A binder at this site has to cover a largely greasy surface while satisfying the charged side chains and exposed backbone groups around it. The target is an ArsR family transcriptional regulator from a Thermoplasmatota archaeon, possibly one domain of it, and the binder is a 64-residue minibinder with three helices. All structures and binding outcomes here are computed, not measured.

Target sequence: MSRVKVIKDVTELVPILRAVSTNVKKEVYTDLAEGWQTEDDIEEKYGDEGKKTLKIFDKMDLVETRWQHTGRETQKAYHTYYSDVHIDASVPIKEISDVLFAAMMDEDEFEELEEQILESVKEGDTFANDISKKIGYSGITLEGLVKRSIKLKYKGHRIEEIKEGR

Starting binder: SIEKIFELLQELRNSDNPPPPLKKLIDEFKKLADEEEDEEEKEFLEEVIKILMQLFKNNFLKSQ

Predicted starting complex, target first:
């Protein structure tokens, strides 16, 4: 039986739309729906873009993970069980515009804004309302941009840098 | 055009009666998808259309 992701927070649409933005992402998603795949499995088929896609899907909460032993090593394996999206009737139609601004923003412009947000956070200015005013976008659009990013996350009303291991 | 899309997004955001501007937006995305030669971009636009059609259905069918 298929599983349906019910959208009640309109900004959750940003990662969903980004998940279908390239054929590699769509094919990775299909592979993950058919069975558990390791990072090595995906990298072998799709290269670095496949690996980035796994990180994106994991951050977006579109996949589940487990540790898998492959004889000589242990790797994270990925699987998805969502086959469809249902938008809750409570989702305000007007807010979709702000969401689409974030989802459809050109990659160069997005990366530029992502860097501006990251710089603000590193300087200690982390309140989302203040950052929203600084960059000139609505709070909903800012939330969408952060959900699109693998470098940023919300913690309450603040935005934080996602620090990765070496 | 993408410029037209952003104009329609602004119209939708500012509207007191969202269904007509949402319909225009869907139609413009369909037009872009029909004209798009890059298969990846075409499929992306079609997924956007599917999301917008669901919003349209939620707002029109419920209000009827």
């Amino acid at each position: 039986m298929s599983r349906v992701k019910v959208i009640k927070d309109v900004t959750e649409l940003v990662p969903i739309l980004r998940a279908v933005s390239t054929n590699v992402k769509k094919e990775v998603y299909t592979d993950l729906a058919e069975g558990w795949q390791t990072e090595d499995d995906i990298e072998e088929k799709y290269g670095d873009e496949g690996k980035k896609t796994l990180k994106i899907f994991d951050k977006m909460d579109l996949v589940e993970t487990r540790w898998q032993h492959t004889g000589r090593e242990t790797q994270k394996a990925y699987h998805t069980y969502y086959s469809d999206v249902h938008i809750d009737a409570s989702v305000p139609i007007k807010e979709i515009s702000d969401v689409l601004f974030a989802a459809m923003m050109d990659e160069d412009e997005f990366e530029e804004l992502e860097e501006q947000i990251l710089e603000s956070v590193k300087e200690g200015d982390t309140f989302a309302n203040d950052i929203s005013k600084k960059i000139g976008y609505s709070g909903i659009t800012l939330e969408g941009l952060v959900k699109r990013s693998i470098k940023l996350k919300y913690k309450g009303h603040r935005i934080e840098e996602i620090k990765e291991g070496r | 055009s993408i410029e037209k899309i952003f104009e329609l997004l602004q119209e939708l955001r500012n509207s007191d009666n969202p269904p007509p501007p949402l319909k225009k937006l869907i139609d413009e995305f369909k037009k872009l998808a029909d004209e798009e030669e890059d298969e990846e971009e075409k499929e992306f636009l079609e997924e956007v259309i599917k999301i917008l059609m669901q919003l349209f259905k939620n707002n029109f069918l419920k209000s009827q």

Each design mutates the best design so far and is compared with it. Residues belong to the binder unless marked as the target's.

## Design 1: helices 1 and 3

Should F6Y+R13Y+F44T go into the affinity-maturation round?

Prediction: No; it seems to undermine binding. Originally, F6 rests on target F101, R13 forms a salt bridge with target D98, and F44 covers target L17 and S21. The mutations add a hydroxyl, remove a charge and replace a ring with a small polar group. The mutant has no reliable bound structure, and no single mutation can be blamed.

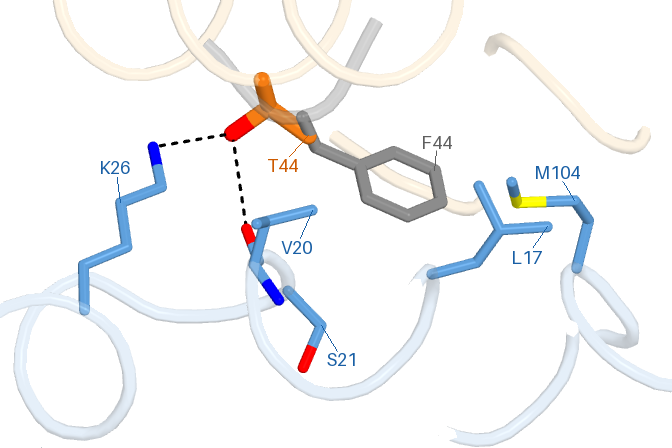
F44T near target L17, V20 and S21, with the old side chain gray, the new one orange and target residues blue. Each close-up shows one of several predicted models, with close polar atoms joined by dashes; the text goes by what most predictions agree on, which may be fewer bonds.

## Design 2: helix 1

Does F6Y+L9N+L12Q push the binder's affinity up or down?

Prediction: Down. F6 and L9 share target F101, L9 also meets target S97 and L100, and L12 only grazes the surface. The mutant cannot be placed with confidence. All three replacements are more polar, which probably suits this oily patch poorly. The starting design stays.

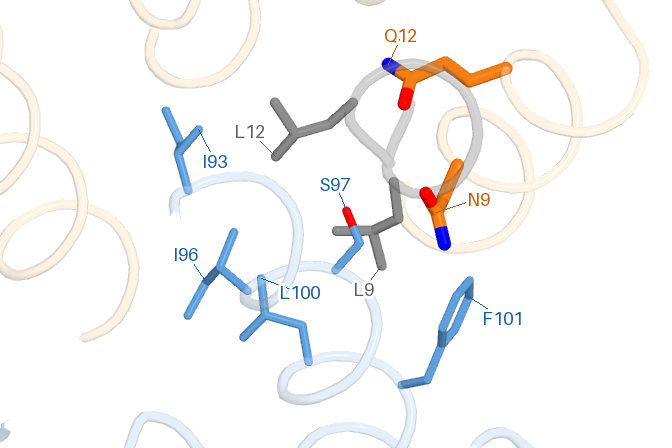
L9N and L12Q, laid onto the earlier pose, near target I93, S97, L100 and F101.

## Design 3: position 52

Is L52W harmful or helpful to the complex with the target?

Prediction: Harmful. L52, in helix 3, lightly brushes target I96 and L100. That might suggest room to grow, but tryptophan yields no dependable complex. Its rigid double ring may be too large for the gap.

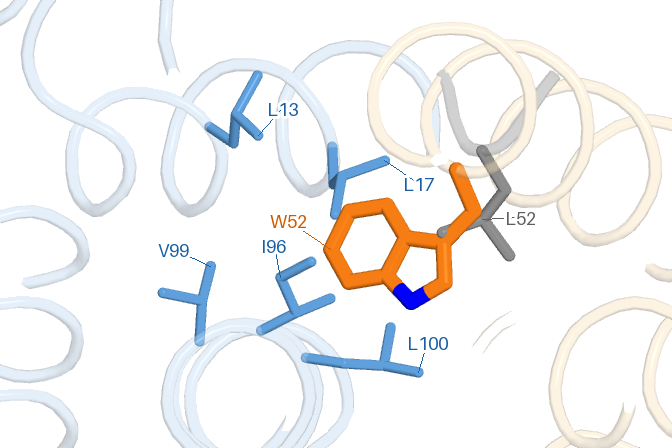
L52W near target L17, I96 and L100.

## Design 4: position 2

So if I introduce I2R, does binding go down?

Prediction: No, it goes up. At the start of helix 1, I2 hardly reaches target M104, whereas arginine hydrogen-bonds to that residue's backbone. A long hydrogen-bond donor seems to suit this edge. Elsewhere, Q10, L22 and F29 gain packing, while L9 loses a backbone hydrogen bond and R13 and P18 lose some packing. I2R is carried forward.

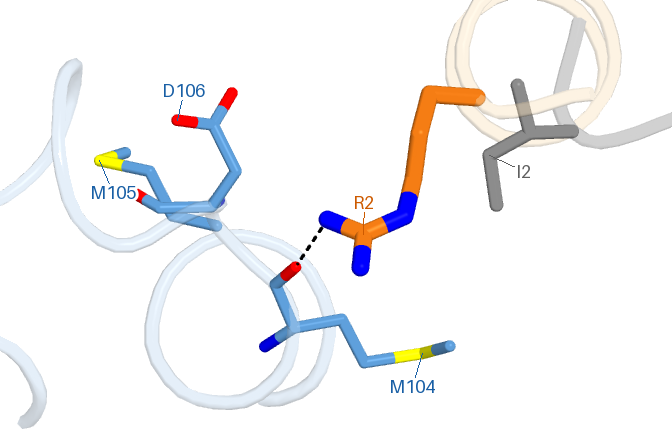
I2R near target M104, M105 and D106.

## Design 5: helices 1 and 3

Should L9M+R13M+N58P go into the next round?

Prediction: No; it seems to undermine binding severely. Before mutation, L9 lies against target L100 and F101, R13 pairs with target D98, and N58 hydrogen-bonds to the backbone of target I87. Methionine cannot form the salt bridge, and proline cannot donate a hydrogen bond and may distort helix 3. No credible complex emerges to separate these effects.

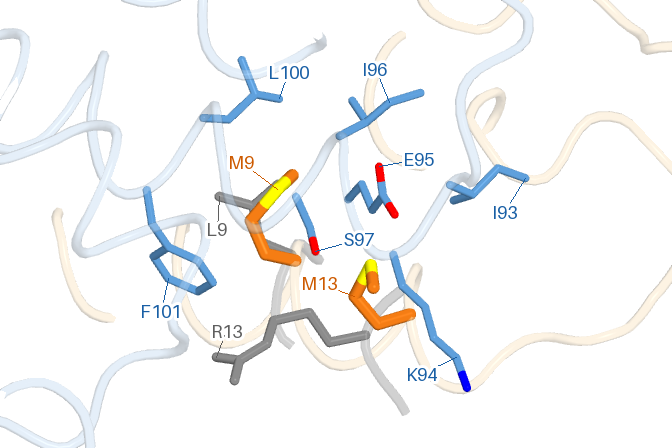
R13M and L9M, laid onto the earlier pose, near target S97, L100 and F101.

## Design 6: position 16

I'd welcome your opinion: does D16R push affinity up or down?

Prediction: Neither direction, it seems. D16, in the loop after helix 1, pairs with target K94 in the starting design but has no lasting contact in the best design so far. Arginine finds none either, which may explain why reversing the charge matters little. D16 stays.

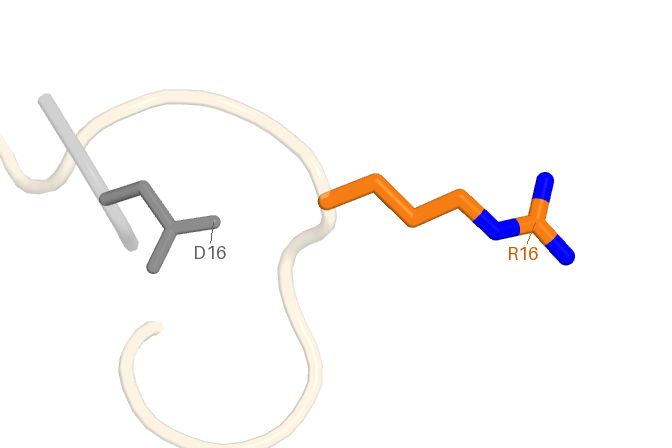
D16R, with the old binder laid onto the new pose and no target residue close enough to draw.

## Design 7: position 29

Is F29Y harmful or helpful to the complex?

Prediction: Very harmful. F29 reaches from helix 2 to target L100 and M104. Tyrosine adds only a hydroxyl, yet the binder no longer docks convincingly. The likely cost is crowding, or burying a polar group with no hydrogen-bond partner.

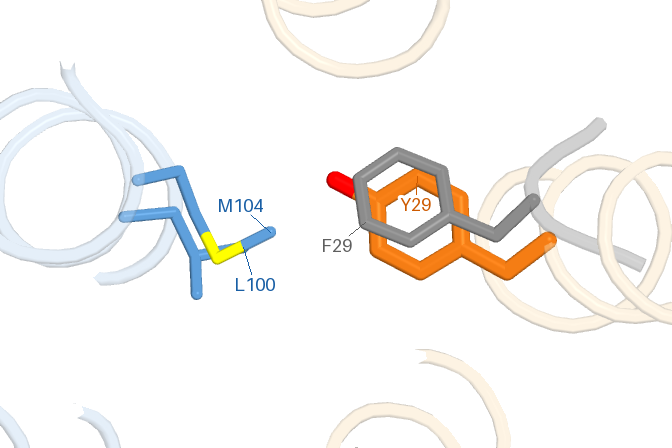
F29Y near target L100 and M104.

## Design 8: the first loop and its surroundings

If I introduce N14Q+S15Y+V48T, does binding go down?

Prediction: Yes, it drops. Position 14 stays clear of the target, and Y15 merely skims target K94. In helix 3, V48 touches target M104; threonine keeps that contact and adds target L17, while I51 loses target I87. A hydroxyl among these nonpolar residues may be costly, though this design does not isolate it.

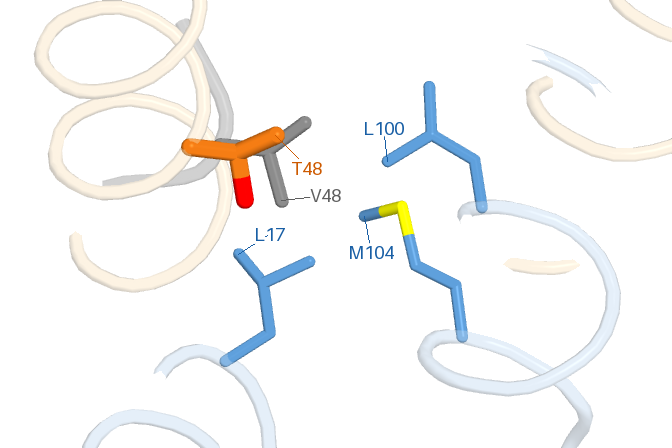
V48T near target L17, L100 and M104.

## Design 9: position 10

Should Q10R go into the affinity-maturation round?

Prediction: Yes; it seems to boost binding. Q10, in helix 1, leans on target F101. Arginine preserves that packing and adds a salt bridge to target E109. Its hydrocarbon stem and positive tip plausibly suit a spot where an aromatic ring neighbors an acid. Q10R joins I2R in the best design so far.

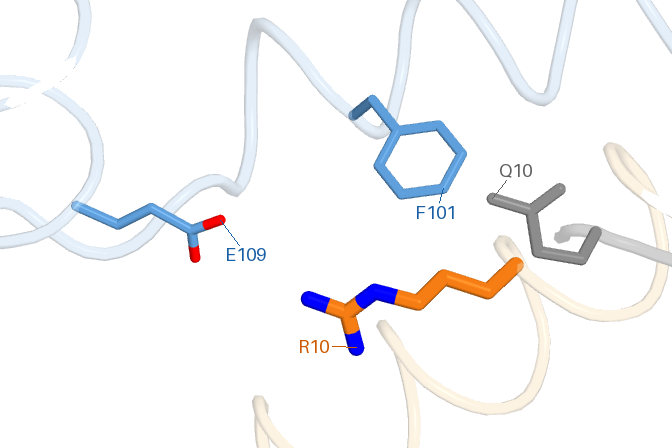
Q10R near target F101 and E109.

## Design 10: position 2

Which way does R2Y push affinity, up or down?

Prediction: Down. R2 hydrogen-bonds to the backbone of target M104, although it sits near the like charge of target R18. Tyrosine removes that repulsion and packs against target M104, but gives up the bond. L12 gains some packing, while I5, F6 and V48 lose contacts with target M104 or M105. The bond appears worth the repulsion, and R2 stays.

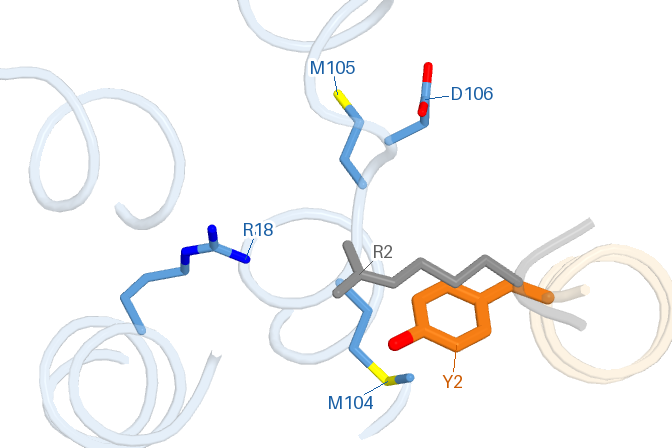
R2Y near target R18, M104 and M105.

## Design 11: position 48

Is V48A harmful or helpful to the complex?

Prediction: Strongly harmful. V48 now spans target L17 and M104, and with alanine no trustworthy binding mode remains. Removing two methyl groups probably leaves a cavity. Together with the design containing V48T, this suggests that the position needs both bulk and nonpolar character.

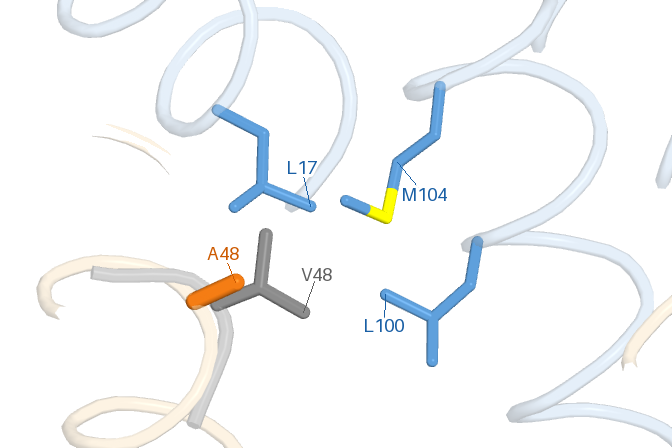
V48A near target L17, L100 and M104.

## Design 12: position 54

So if I introduce Q54Y, does binding go down?

Prediction: Yes, it falls. Q54, in helix 3, packs against target I87 and hydrogen-bonds to its backbone. Tyrosine retains only the packing. N58 also loses its bond to that backbone, and L22 and I51 lose contacts. An exposed strand edge seems better served by an amide than by a ring.

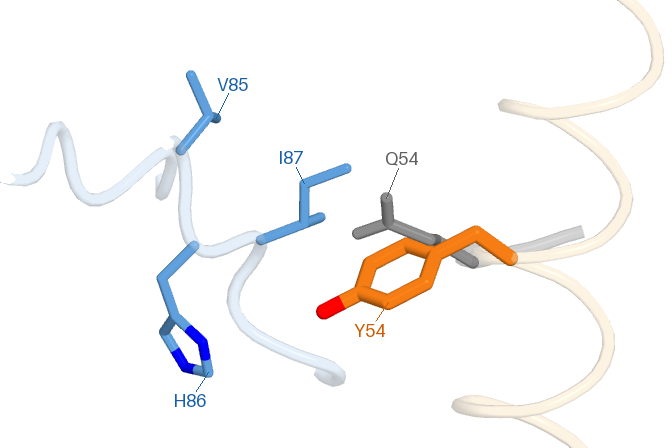
Q54Y near target V85, H86 and I87.

## Design 13: position 58

Should N58F go into the next round?

Prediction: No; it seems to weaken binding greatly. N58, a helical turn beyond Q54, hydrogen-bonds to the backbone of target I87. Phenylalanine instead lies across target D88, A89 and S90, while N59 loses its bond to target S90 and F29 leaves target L100. Covering more of this fairly polar loop apparently cannot repay the lost hydrogen bonds.

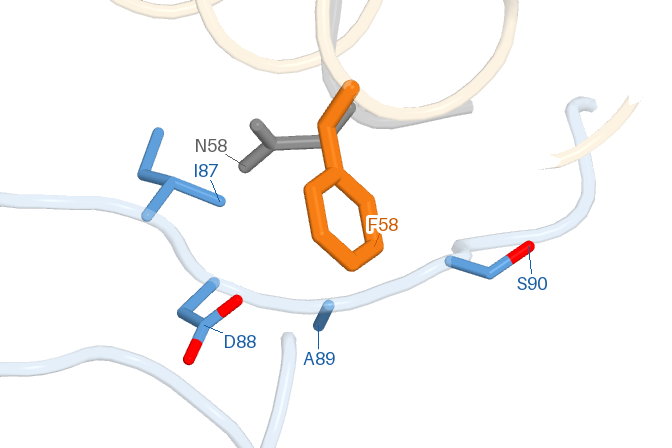
N58F near target I87, D88, A89 and S90.

## Design 14: helices 1 and 3

Would you expect F6L+L52Y+K62N to push affinity up or down?

Prediction: Sharply down. L6 keeps the contacts of F6 with target M104 and M105 and adds target F101. Y52 presses on target I96 and L100, which leucine only brushes. However, N62 lacks the salt bridge from K62 to target D88, and both L22 and F29 lose packing. Lost charge pairing or crowding could be responsible; the mutations are not separated.

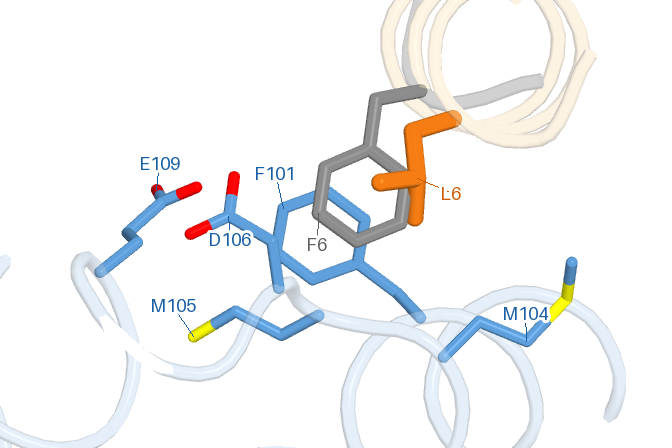
F6L near target F101, M104 and M105.

## Design 15: both ends and a loop

Is R2M+P19I+N58K harmful or helpful to the complex?

Prediction: Very harmful. R2 and N58 hydrogen-bond to the target backbone at M104 and I87, and the loop residue P19 rests on target I93. Methionine cannot replace the first bond, lysine changes the reach and charge at the second, and isoleucine may loosen the loop. With no reliable structure for the mutant, each remains only a possible cause.

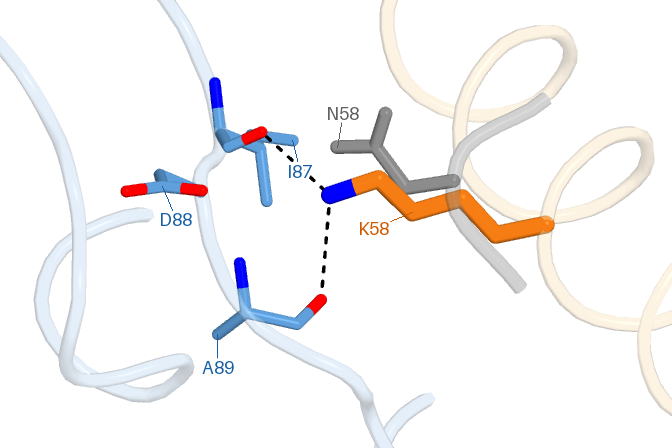
N58K near target I87, D88 and A89.

## Design 16: helices 1 and 3

If I introduce R10K+L12V+L55V, does binding go down?

Prediction: No, it rises. K10 stays on target F101 but lacks the salt bridge to target E109. V12 settles against target I93 and S97, where leucine makes only glancing contact. V55 keeps target I87 and I96 and adds target V91. The backbones of L9 and S15 gain hydrogen bonds to target S97 and K94, although I51 and K62 lose some packing.

Shorter side chains may let the binder sit closer, but this design alone cannot assign credit. All three mutations are carried forward.

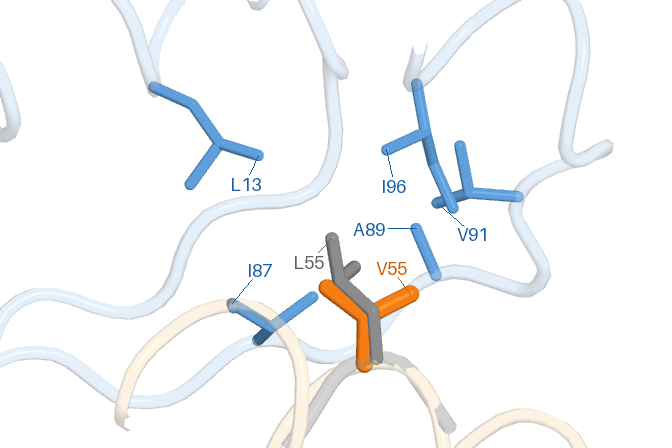
L55V near target I87, V91 and I96.

## Design 17: position 55

Should V55F go into the affinity-maturation round?

Prediction: No; it seems to undermine binding. Phenylalanine keeps valine's contacts with target I87, V91 and I96 and reaches target L13 too. Packing shifts along helix 3: some contacts appear, but V48 and I51 leave target L17, and L52 leaves target L100. The ring may displace its neighbors from a better fit.

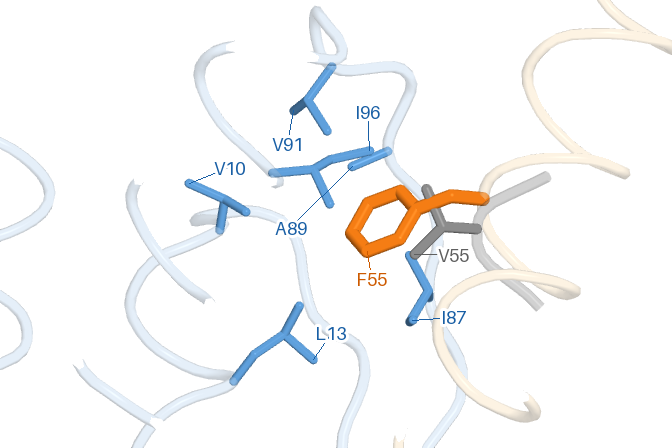
V55F near target L13, I87, V91 and I96.

## Design 18: position 12

What is your view: does V12L push affinity up or down?

Prediction: Far down. V12 nestles against target I93 and S97, whereas leucine scarcely meets target S97. R2 and L9 lose their hydrogen bonds, and F6 shifts off target M104. New contacts from F6 and R13 do not compensate. This single reversal supports L12V as a contributor in design 16, probably because valine lets helix 1 seat properly.

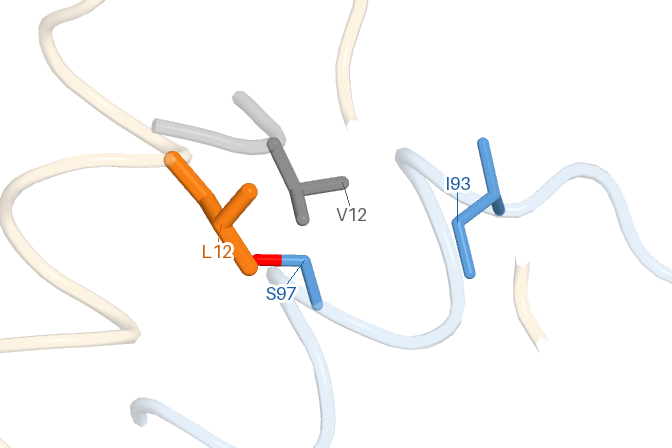
V12L near target I93 and S97.

## Design 19: position 45

Is L45I harmful or helpful to the complex?

Prediction: Neither; roughly neutral. L45, in helix 3, only grazes target M104, and isoleucine makes no steady contact. R2 moves nearer target R18, without an evident penalty. A conservative swap at the fringe seems to matter little, and L45 stays.

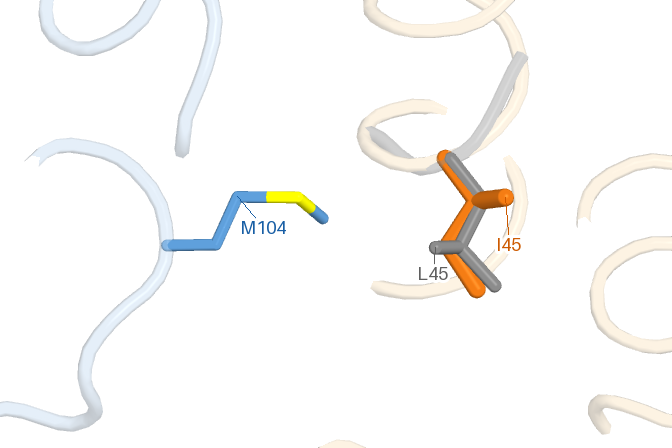
L45I near target M104.

## What this target wants

The best design overall comes from design 16 and carries I2R+Q10K+L12V+L55V. It is predicted to bind far better than the starting design, with a confidently modelled interface.

Final binder: SREKIFELLKEVRNSDNPPPPLKKLIDEFKKLADEEEDEEEKEFLEEVIKILMQVFKNNFLKSQ

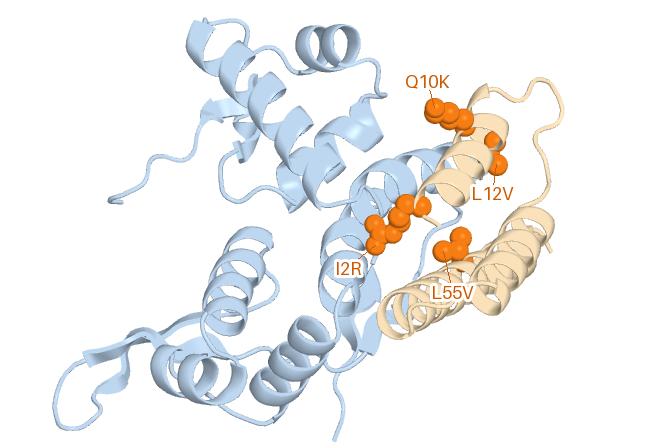
The whole final complex, with the target pale blue, the binder pale orange and side chains that differ from the start as orange spheres.

The predictions favor a closely fitted nonpolar center. F6, L9, F29, F44, V48 and L52 together cover target L17, V20, L100, F101 and M104. Phenylalanine at 29 and valine at 48 have the clearest support. Compact side chains are favored at 12, against target I93 and S97, and at 55, against target I87, V91 and I96.

Around that center, the predictions favor hydrogen-bond donors facing the target backbone: arginine at 2 for target M104, and amides at 54 and 58 for the stretch from target V85 to A89. Position 10 suits a long basic side chain over target F101, though a salt bridge to target E109 seems dispensable. The final model also pairs R13 with target D98, E43 and E47 with target K26, and K62 with target D88; none of these pairs is tested alone.

The predictions argue against adding hydroxyls or cavities to the center, placing large rings at 52 or 55, restoring leucine at 12, and trading hydrogen bonds to the target backbone for aromatic packing. Positions 16 and 45 appear to tolerate the swaps tried, with little to gain.